A glutamate on a surface helix of the target was the acid that drew the only salt bridge in the starting complex, from an arginine in the second binding loop of the binder. The target was a putative transcriptional regulator from Corynebacterium, possibly one domain of the full protein, and the binder was a nanobody, a single antibody domain that makes contact mainly through three loops, CDR1, CDR2 and CDR3. All structures and outcomes were computed by a structure prediction model, with nothing measured in the laboratory. Both chains are numbered sequentially from their first residue, not by an antibody scheme.

Target sequence: MRNGDQQTTTRTTPTKRPSKPALLSDPQKLIETANLFKALDSSIRLHIIELLAQRDHFVYELVETLGSSQPLISQHLRVLRKASIVDCQRNGRLITYSLCCRDILKVINLAAVTCKKAKPN

Starting binder sequence: QVQLVETGGGSVQAGDSLTLSCAASERNVKILSIGWYRQVPGKEREPVAALASRNGITNYADSVEGRFTISRDNAKNTMYLRMSSLKPEDTAVYYCAALVRLSGGRVETYWGQGTQVTVSS

Computed backbone of the complex, before any changes:
Amino acid sequence: MRNGDQQTTTRTTPTKRPSKPALLSDPQKLIETANLFKALDSSIRLHIIELLAQRDHFVYELVETLGSSQPLISQHLRVLRKASIVDCQRNGRLITYSLCCRDILKVINLAAVTCKKAKPN
Amino acid sequence: QVQLVETGGGSVQAGDSLTLSCAASERNVKILSIGWYRQVPGKEREPVAALASRNGITNYADSVEGRFTISRDNAKNTMYLRMSSLKPEDTAVYYCAALVRLSGGRVETYWGQGTQVTVSS
């Protein structure tokens, strides 16, 4: 099996300090990482993240774009907020959501590339 | 392609009223959201008023609620912001924005170029 991330070497500089794998050395981090993936286990939540990557959105904009009910969208936003992926700001009755963890996009994009060969549509 | 043109800005005295207009191009597009934003130099653009296209519900920032009214004339494809009881703190560049669903399903925001409002005390 080829793992390019660890085997990409074009330099002769040795690295002599192996470190413990972060997940294996910290059971709390295993749990937190699993919960992060649970938050991403929804096509609607992935779509919300992509929309928020473009700019902040009002809740009703997410409702209109996704074609779901407001209670369902609000529930998805709560899941993302509890996972620290999004945050909300309130200015009067204007409630906007923003992507507060932009690194999540790297996780999502890698997952999309890693899992399947491309299908022409 | 949607083009948005703001008019109606200018210089006024505190306590005066001013109405901004935002005309959308005549293209047949599905507008999901229309809103007004403002920006003071050196600060982030902030939402002021929003009008949801589906149900006509309006929402306002606390700083303008009771003084500003957003409305839409569907026959003219034009959105308005009536600003009453203007304060020096309302001085900013005002932008209209539309969230539009394009053919193929993508959703994009179109911005006007902005119109200056200056309120002298």

The glutamate is target Glu64. Beside it on the helices lay target Tyr60, Glu61 and Thr65, with target Arg55 and Phe58 in a nearby loop and target Leu94 on a strand. In the starting model, binder Arg54 (CDR2) paired with Glu64, while binder Leu32 and Ser33 (CDR1) sat against the same helix. Binder Ala50, Pro47 and Asn59 covered Phe58, Tyr60 and Leu94. From CDR3, binder Arg101, Val107 and Thr109 reached Thr65 and Arg55. Each candidate below was built on the baseline, meaning the best design up to that point, and replaced it only if predicted to be better.

The first candidate carried the edit threonine 109 to glutamate, in CDR3. By the model's reckoning, it was a weaker binder than the baseline. Binder Thr109 had hydrogen-bonded to target Arg55 and rested against it. The model did not place Glu109 with enough confidence to read its contacts. An acid facing an arginine might have been expected to help, so the contacts did not explain the loss. The starting design remained the baseline.

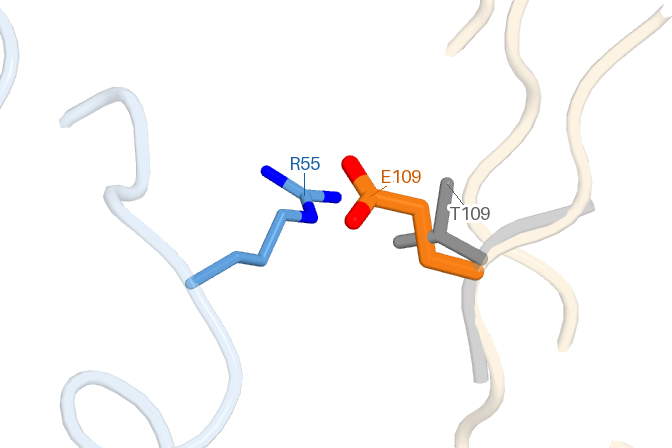
Threonine 109 to glutamate, laid onto the earlier design's pose, with the old side chain in gray, the new one in orange and target Arg55 in blue. Only one of the repeated predictions is pictured each time, with dashes for its possible hydrogen bonds; the text counts only contacts that most of the models share.

The next candidate carried arginine 54 to serine, in CDR2. The predicted affinity was probably no different from the baseline's. Binder Arg54 had formed the salt bridge with target Glu64. Ser54 gave up that charge pairing but hydrogen-bonded to Glu64 through both its backbone and its side chain. The new polar contacts may have offset the lost charge attraction. The edit was not carried forward.

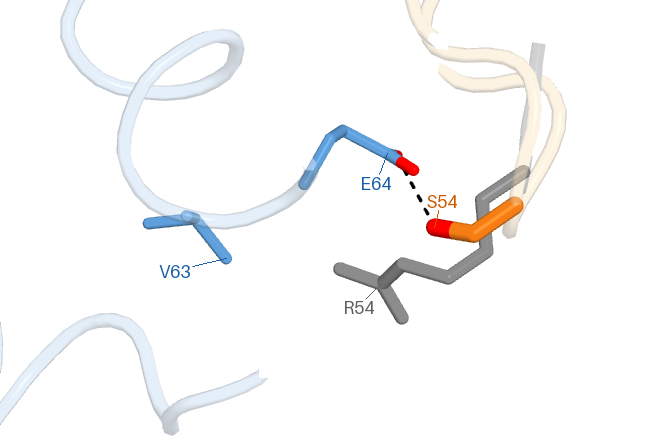
Arginine 54 to serine, shown with target Val63 and Glu64.

Glycine 105 to leucine, in CDR3, came next. Carrying this edit, the binder was probably stronger than the baseline. Gly105 had made no steady contact with the target, whereas Leu105 lay against target His47, on a helix. Binder Arg101 also gained a hydrogen bond to the backbone of target Glu64. The likeliest reason was that a nonpolar side chain added contact where glycine had none to offer. This candidate became the new baseline.

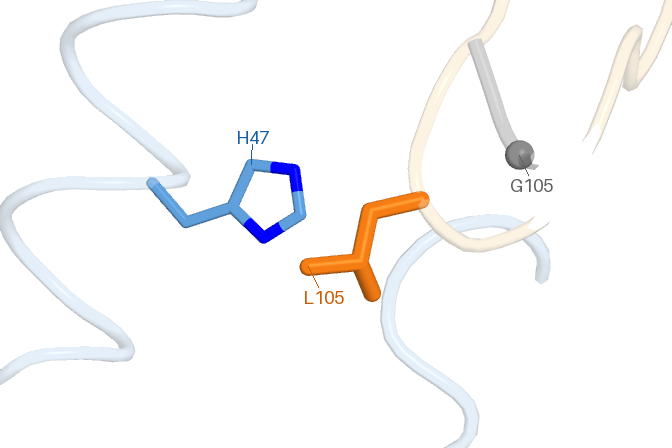
Glycine 105 to leucine, shown with target His47.

Position 109 was then revisited with threonine 109 to tyrosine. Predicted affinity was severely compromised. The baseline's Thr109 still held its hydrogen bond to target Arg55 and its packing there, and no reliable placement was obtained for Tyr109. Tyrosine also carries a hydroxyl group, so the bulk of its ring may have been the difficulty. The baseline kept its threonine.

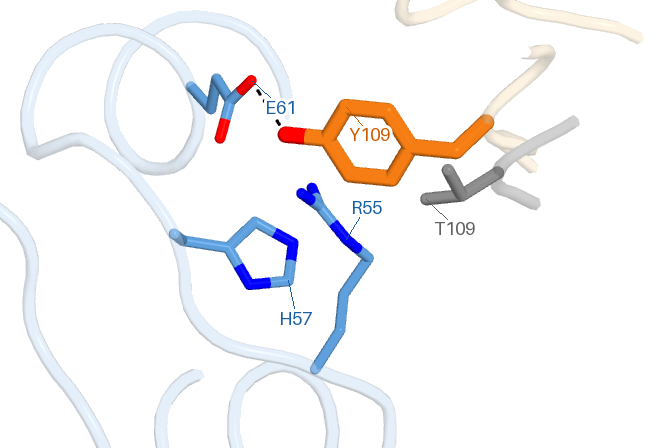
Threonine 109 to tyrosine, shown with target Arg55, His57 and Glu61.

The following candidate tested valine 107 to arginine, also in CDR3. When this edit was introduced, the modelled complex with the target was much weaker. Binder Val107 had packed against target Thr65, a small side chain on the helix. The contacts of Arg107 could not be read with confidence. A long, charged side chain was probably a poor replacement for a compact nonpolar one there. The baseline was unchanged.

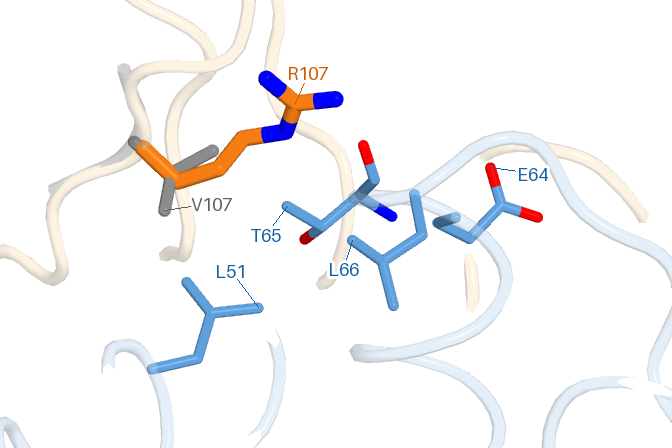
Valine 107 to arginine, laid onto the earlier design's pose, shown with target Leu51, Glu64, Thr65 and Leu66.

Two edits were then made together in CDR1: leucine 32 to isoleucine and isoleucine 34 to valine. In this variant, predicted recognition of the target was improved over the baseline. In the baseline, binder Leu32 had packed against target Thr65; Ile32 packed against both Thr65 and Glu64. Residue 34 made only marginal contact with target Tyr60 before and after the change. Binder Ser33, between them, lost a hydrogen bond to Tyr60. The broader contact of Ile32 may have contributed, but the two edits were never separated, so neither could be credited alone. Both were carried into the new baseline.

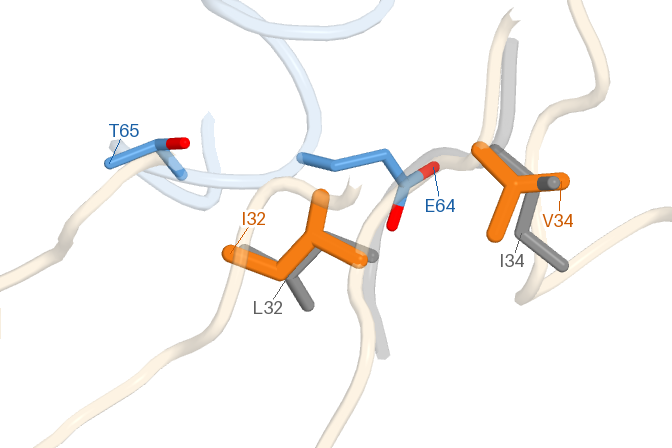
Leucine 32 to isoleucine with isoleucine 34 to valine, shown with target Glu64 and Thr65.

Arginine 101 to serine, in CDR3, was the next candidate. By the model's reckoning, it was a far weaker binder than the baseline. The side chain of Arg101 had hydrogen-bonded to the backbone of target Glu64 and Thr65 and had packed against Thr65. Ser101 made no steady contact at all. Binder Leu99 gained packing on target Arg55, and binder Val107 gained packing on target Leu51, yet the prediction was still much poorer. The short serine probably could not replace the contacts of the long arginine. Arg101 was retained.

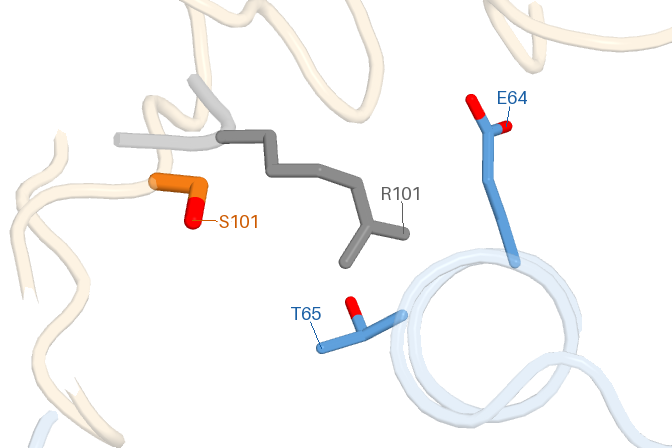
Arginine 101 to serine, shown with target Glu64 and Thr65.

Alanine 52 to asparagine, in CDR2, followed. The probable result was a gain in affinity. Binder Ala52 had only packed against target Tyr60. Asn52 kept that packing and added a hydrogen bond to target Glu64. Elsewhere, binder Ser33 regained its hydrogen bond to target Tyr60, while binder Tyr37 lost its packing on target Phe58. A small polar side chain seemed to suit a place that bordered both a tyrosine ring and an acid. The edit was carried forward.

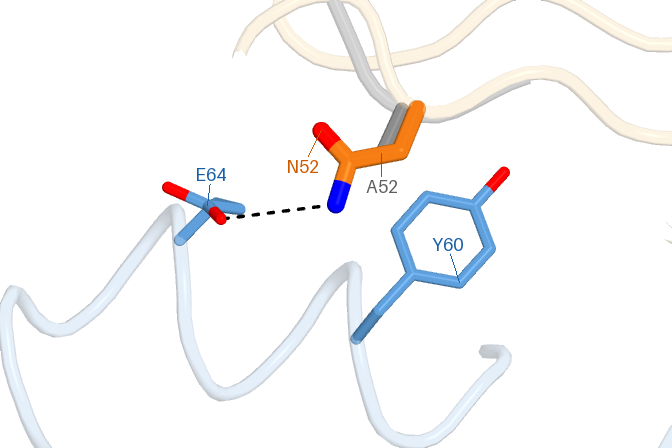
Alanine 52 to asparagine, shown with target Tyr60 and Glu64.

With Asn52 in place, arginine 54 to lysine was tried. Carrying this edit, the binder was probably weaker than the baseline. Lys54 preserved both the packing and the salt bridge that Arg54 had made with target Glu64. The recorded difference was at the neighbouring position, where binder Asn52 lost its hydrogen bond to Glu64. That loss may have been part of the reason, since the positive charge itself was conserved. The baseline kept Arg54.

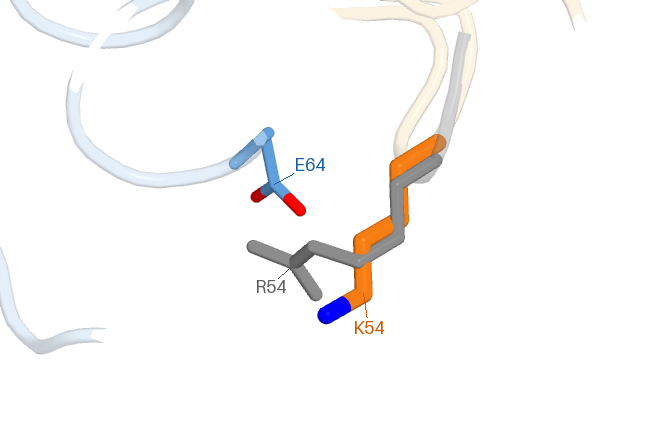
Arginine 54 to lysine, shown with target Glu64.

Isoleucine 32 to tyrosine returned to CDR1. Predicted affinity was severely compromised. Binder Ile32 had packed against target Glu64 in the baseline, but Tyr32 could not be placed with confidence. The larger aromatic side chain was probably less well accommodated than the aliphatic one. Ile32 stayed.

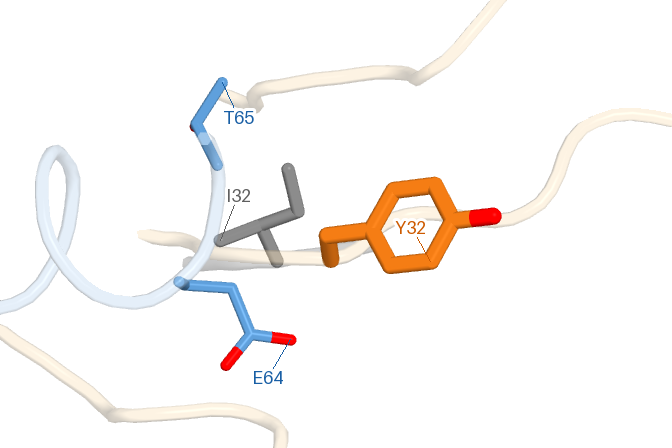
Isoleucine 32 to tyrosine, shown with target Glu64 and Thr65.

The next candidate carried glutamate 108 to leucine, in CDR3. When this edit was introduced, the modelled complex was essentially no tighter or weaker. Both Glu108 and Leu108 made only glancing contact with target Gln54. A backbone-to-backbone hydrogen bond appeared between binder Tyr60 and target Arg93, without a visible benefit to the prediction. With so little contact at position 108, the change from charged to nonpolar probably had little to act on. The edit was not adopted.

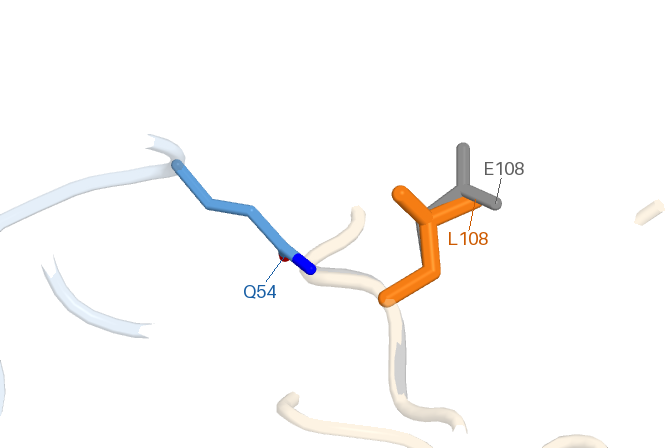
Glutamate 108 to leucine, shown with target Gln54.

Threonine 109 to valine was a change of similar size but different polarity. In this variant, predicted recognition of the target was far poorer than in the baseline. Thr109 had both hydrogen-bonded to and packed against target Arg55; the model gave no dependable contacts for Val109. Valine has no hydroxyl group with which to form that hydrogen bond, which was a plausible reason for the loss. Thr109 was kept.

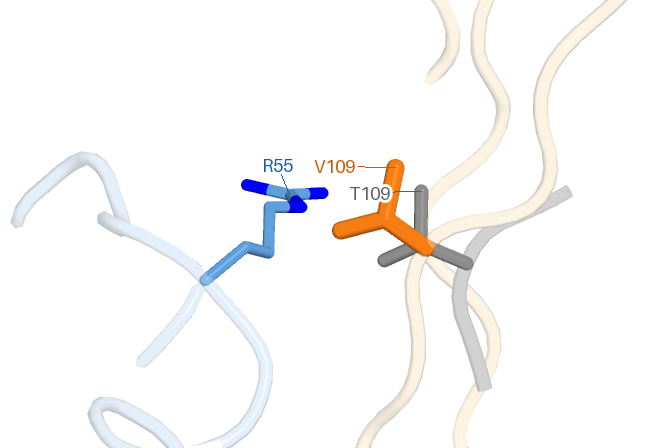
Threonine 109 to valine, laid onto the earlier design's pose, shown with target Arg55.

Threonine 109 to aspartate then placed a short acid at the same position. By the model's reckoning, it was a far weaker binder than the baseline. Asp109 did pack against target Arg55 and formed a salt bridge with it, in place of the threonine's hydrogen bond. Binder Asn52 lost its hydrogen bond to target Glu64, but this one change did not clearly account for so large a drop. A favourable charge pairing was evidently not sufficient in the prediction. The baseline was again unchanged.

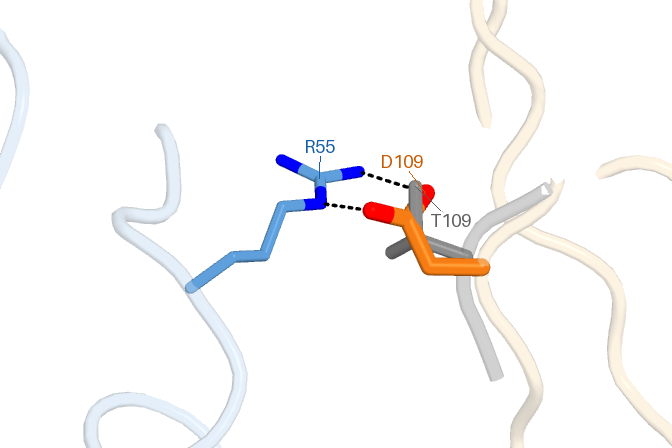
Threonine 109 to aspartate, shown with target Arg55.

Isoleucine 32 to arginine was tested next. The probable result was a large loss in affinity. Ile32 had packed against target Glu64, and an arginine might have been expected to pair with that acid. Instead, no trustworthy placement emerged for Arg32. The position probably favored a compact nonpolar side chain over a long charged one, even beside an acid. Ile32 was retained.

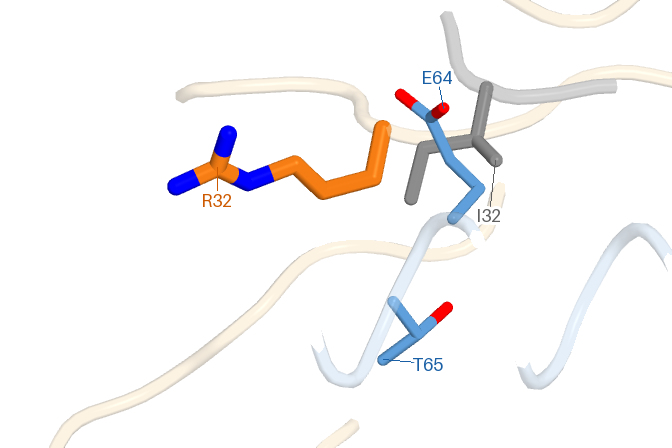
Isoleucine 32 to arginine, shown with target Glu64 and Thr65.

Valine 107 to tyrosine put an aromatic ring in CDR3. Carrying this edit, the binder was probably much weaker than the baseline. Val107 had packed against target Thr65, while the contacts of Tyr107 remained unresolved. The added bulk was the likeliest problem. The baseline kept Val107.

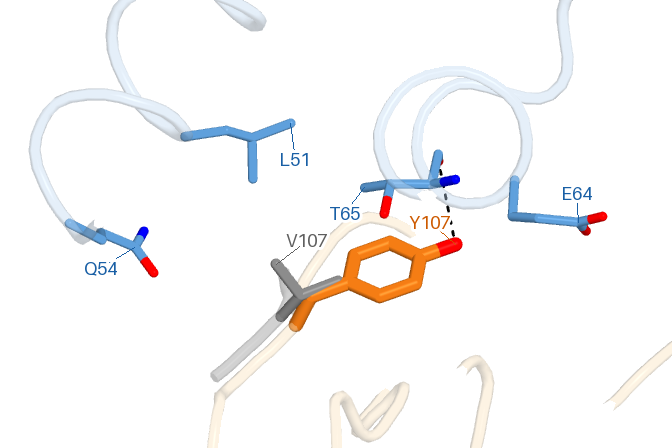
Valine 107 to tyrosine, shown with target Leu51, Gln54, Glu64 and Thr65.

The last candidate carried valine 107 to isoleucine, a modest enlargement that stayed nonpolar. Predicted affinity was severely compromised. The packing of Val107 on target Thr65 was again replaced by a side chain without a confident position. Because isoleucine is only slightly larger than valine, the space at this position may have been tight. The edit was not carried forward.

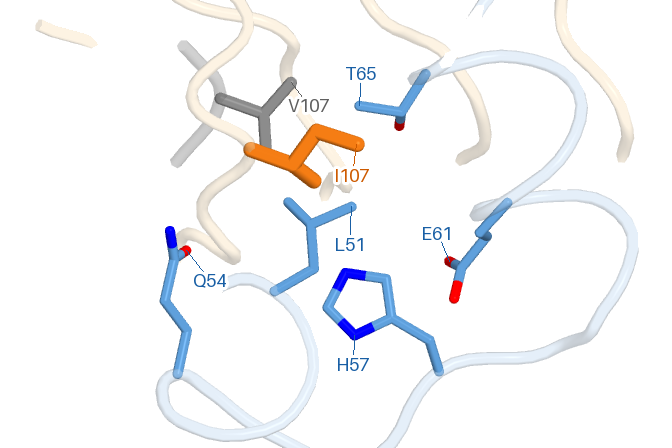
Valine 107 to isoleucine, laid onto the earlier design's pose, shown with target Leu51, Gln54, His57, Glu61 and Thr65.

The overall best design was therefore the one that combined leucine 105, isoleucine 32, valine 34 and asparagine 52. It was predicted to be a far stronger binder than the starting design, although its modelled interface carried only moderate confidence. In the final model, Leu105 touched target Leu66 as well as His47.

Final binder sequence: QVQLVETGGGSVQAGDSLTLSCAASERNVKIISVGWYRQVPGKEREPVAALNSRNGITNYADSVEGRFTISRDNAKNTMYLRMSSLKPEDTAVYYCAALVRLSGLRVETYWGQGTQVTVSS

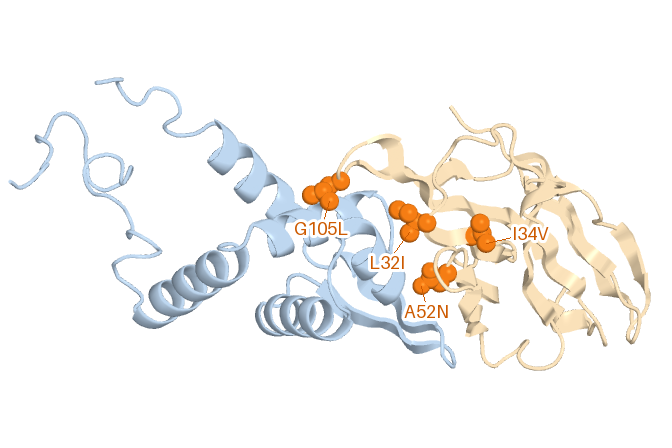
The whole final complex, with the target in pale blue, the binder in pale orange and the side chains that differ from the start as orange spheres.

Taken together, the predictions favored a binder that met the target's helix around Glu64 and Thr65 with closely fitted, mixed chemistry. Binder position 101 needed a long side chain able to hydrogen-bond to the helix backbone, and arginine served where serine did not. Position 107 favored valine, and larger side chains were best avoided, whether charged, aromatic or aliphatic. Position 32 favored a compact aliphatic residue over tyrosine or arginine, though the benefit of isoleucine over leucine was seen only together with the change at position 34. Position 52 favored asparagine, which could reach Glu64 while still packing on Tyr60. Position 54 was less clear: serine matched arginine in an early baseline, and lysine fell short in a later one, so a positive charge alone was not the deciding feature. Position 109, facing Arg55, favored threonine over every replacement tried, including both acids, and an added salt bridge there was no guarantee of improvement. Position 105 favored a nonpolar side chain near His47, while position 108 appeared tolerant. The contacts of binder Pro47, Ala50 and Asn59 with Phe58, Tyr60 and Leu94 persisted in the final model, but those positions were never varied, so their importance remained untested.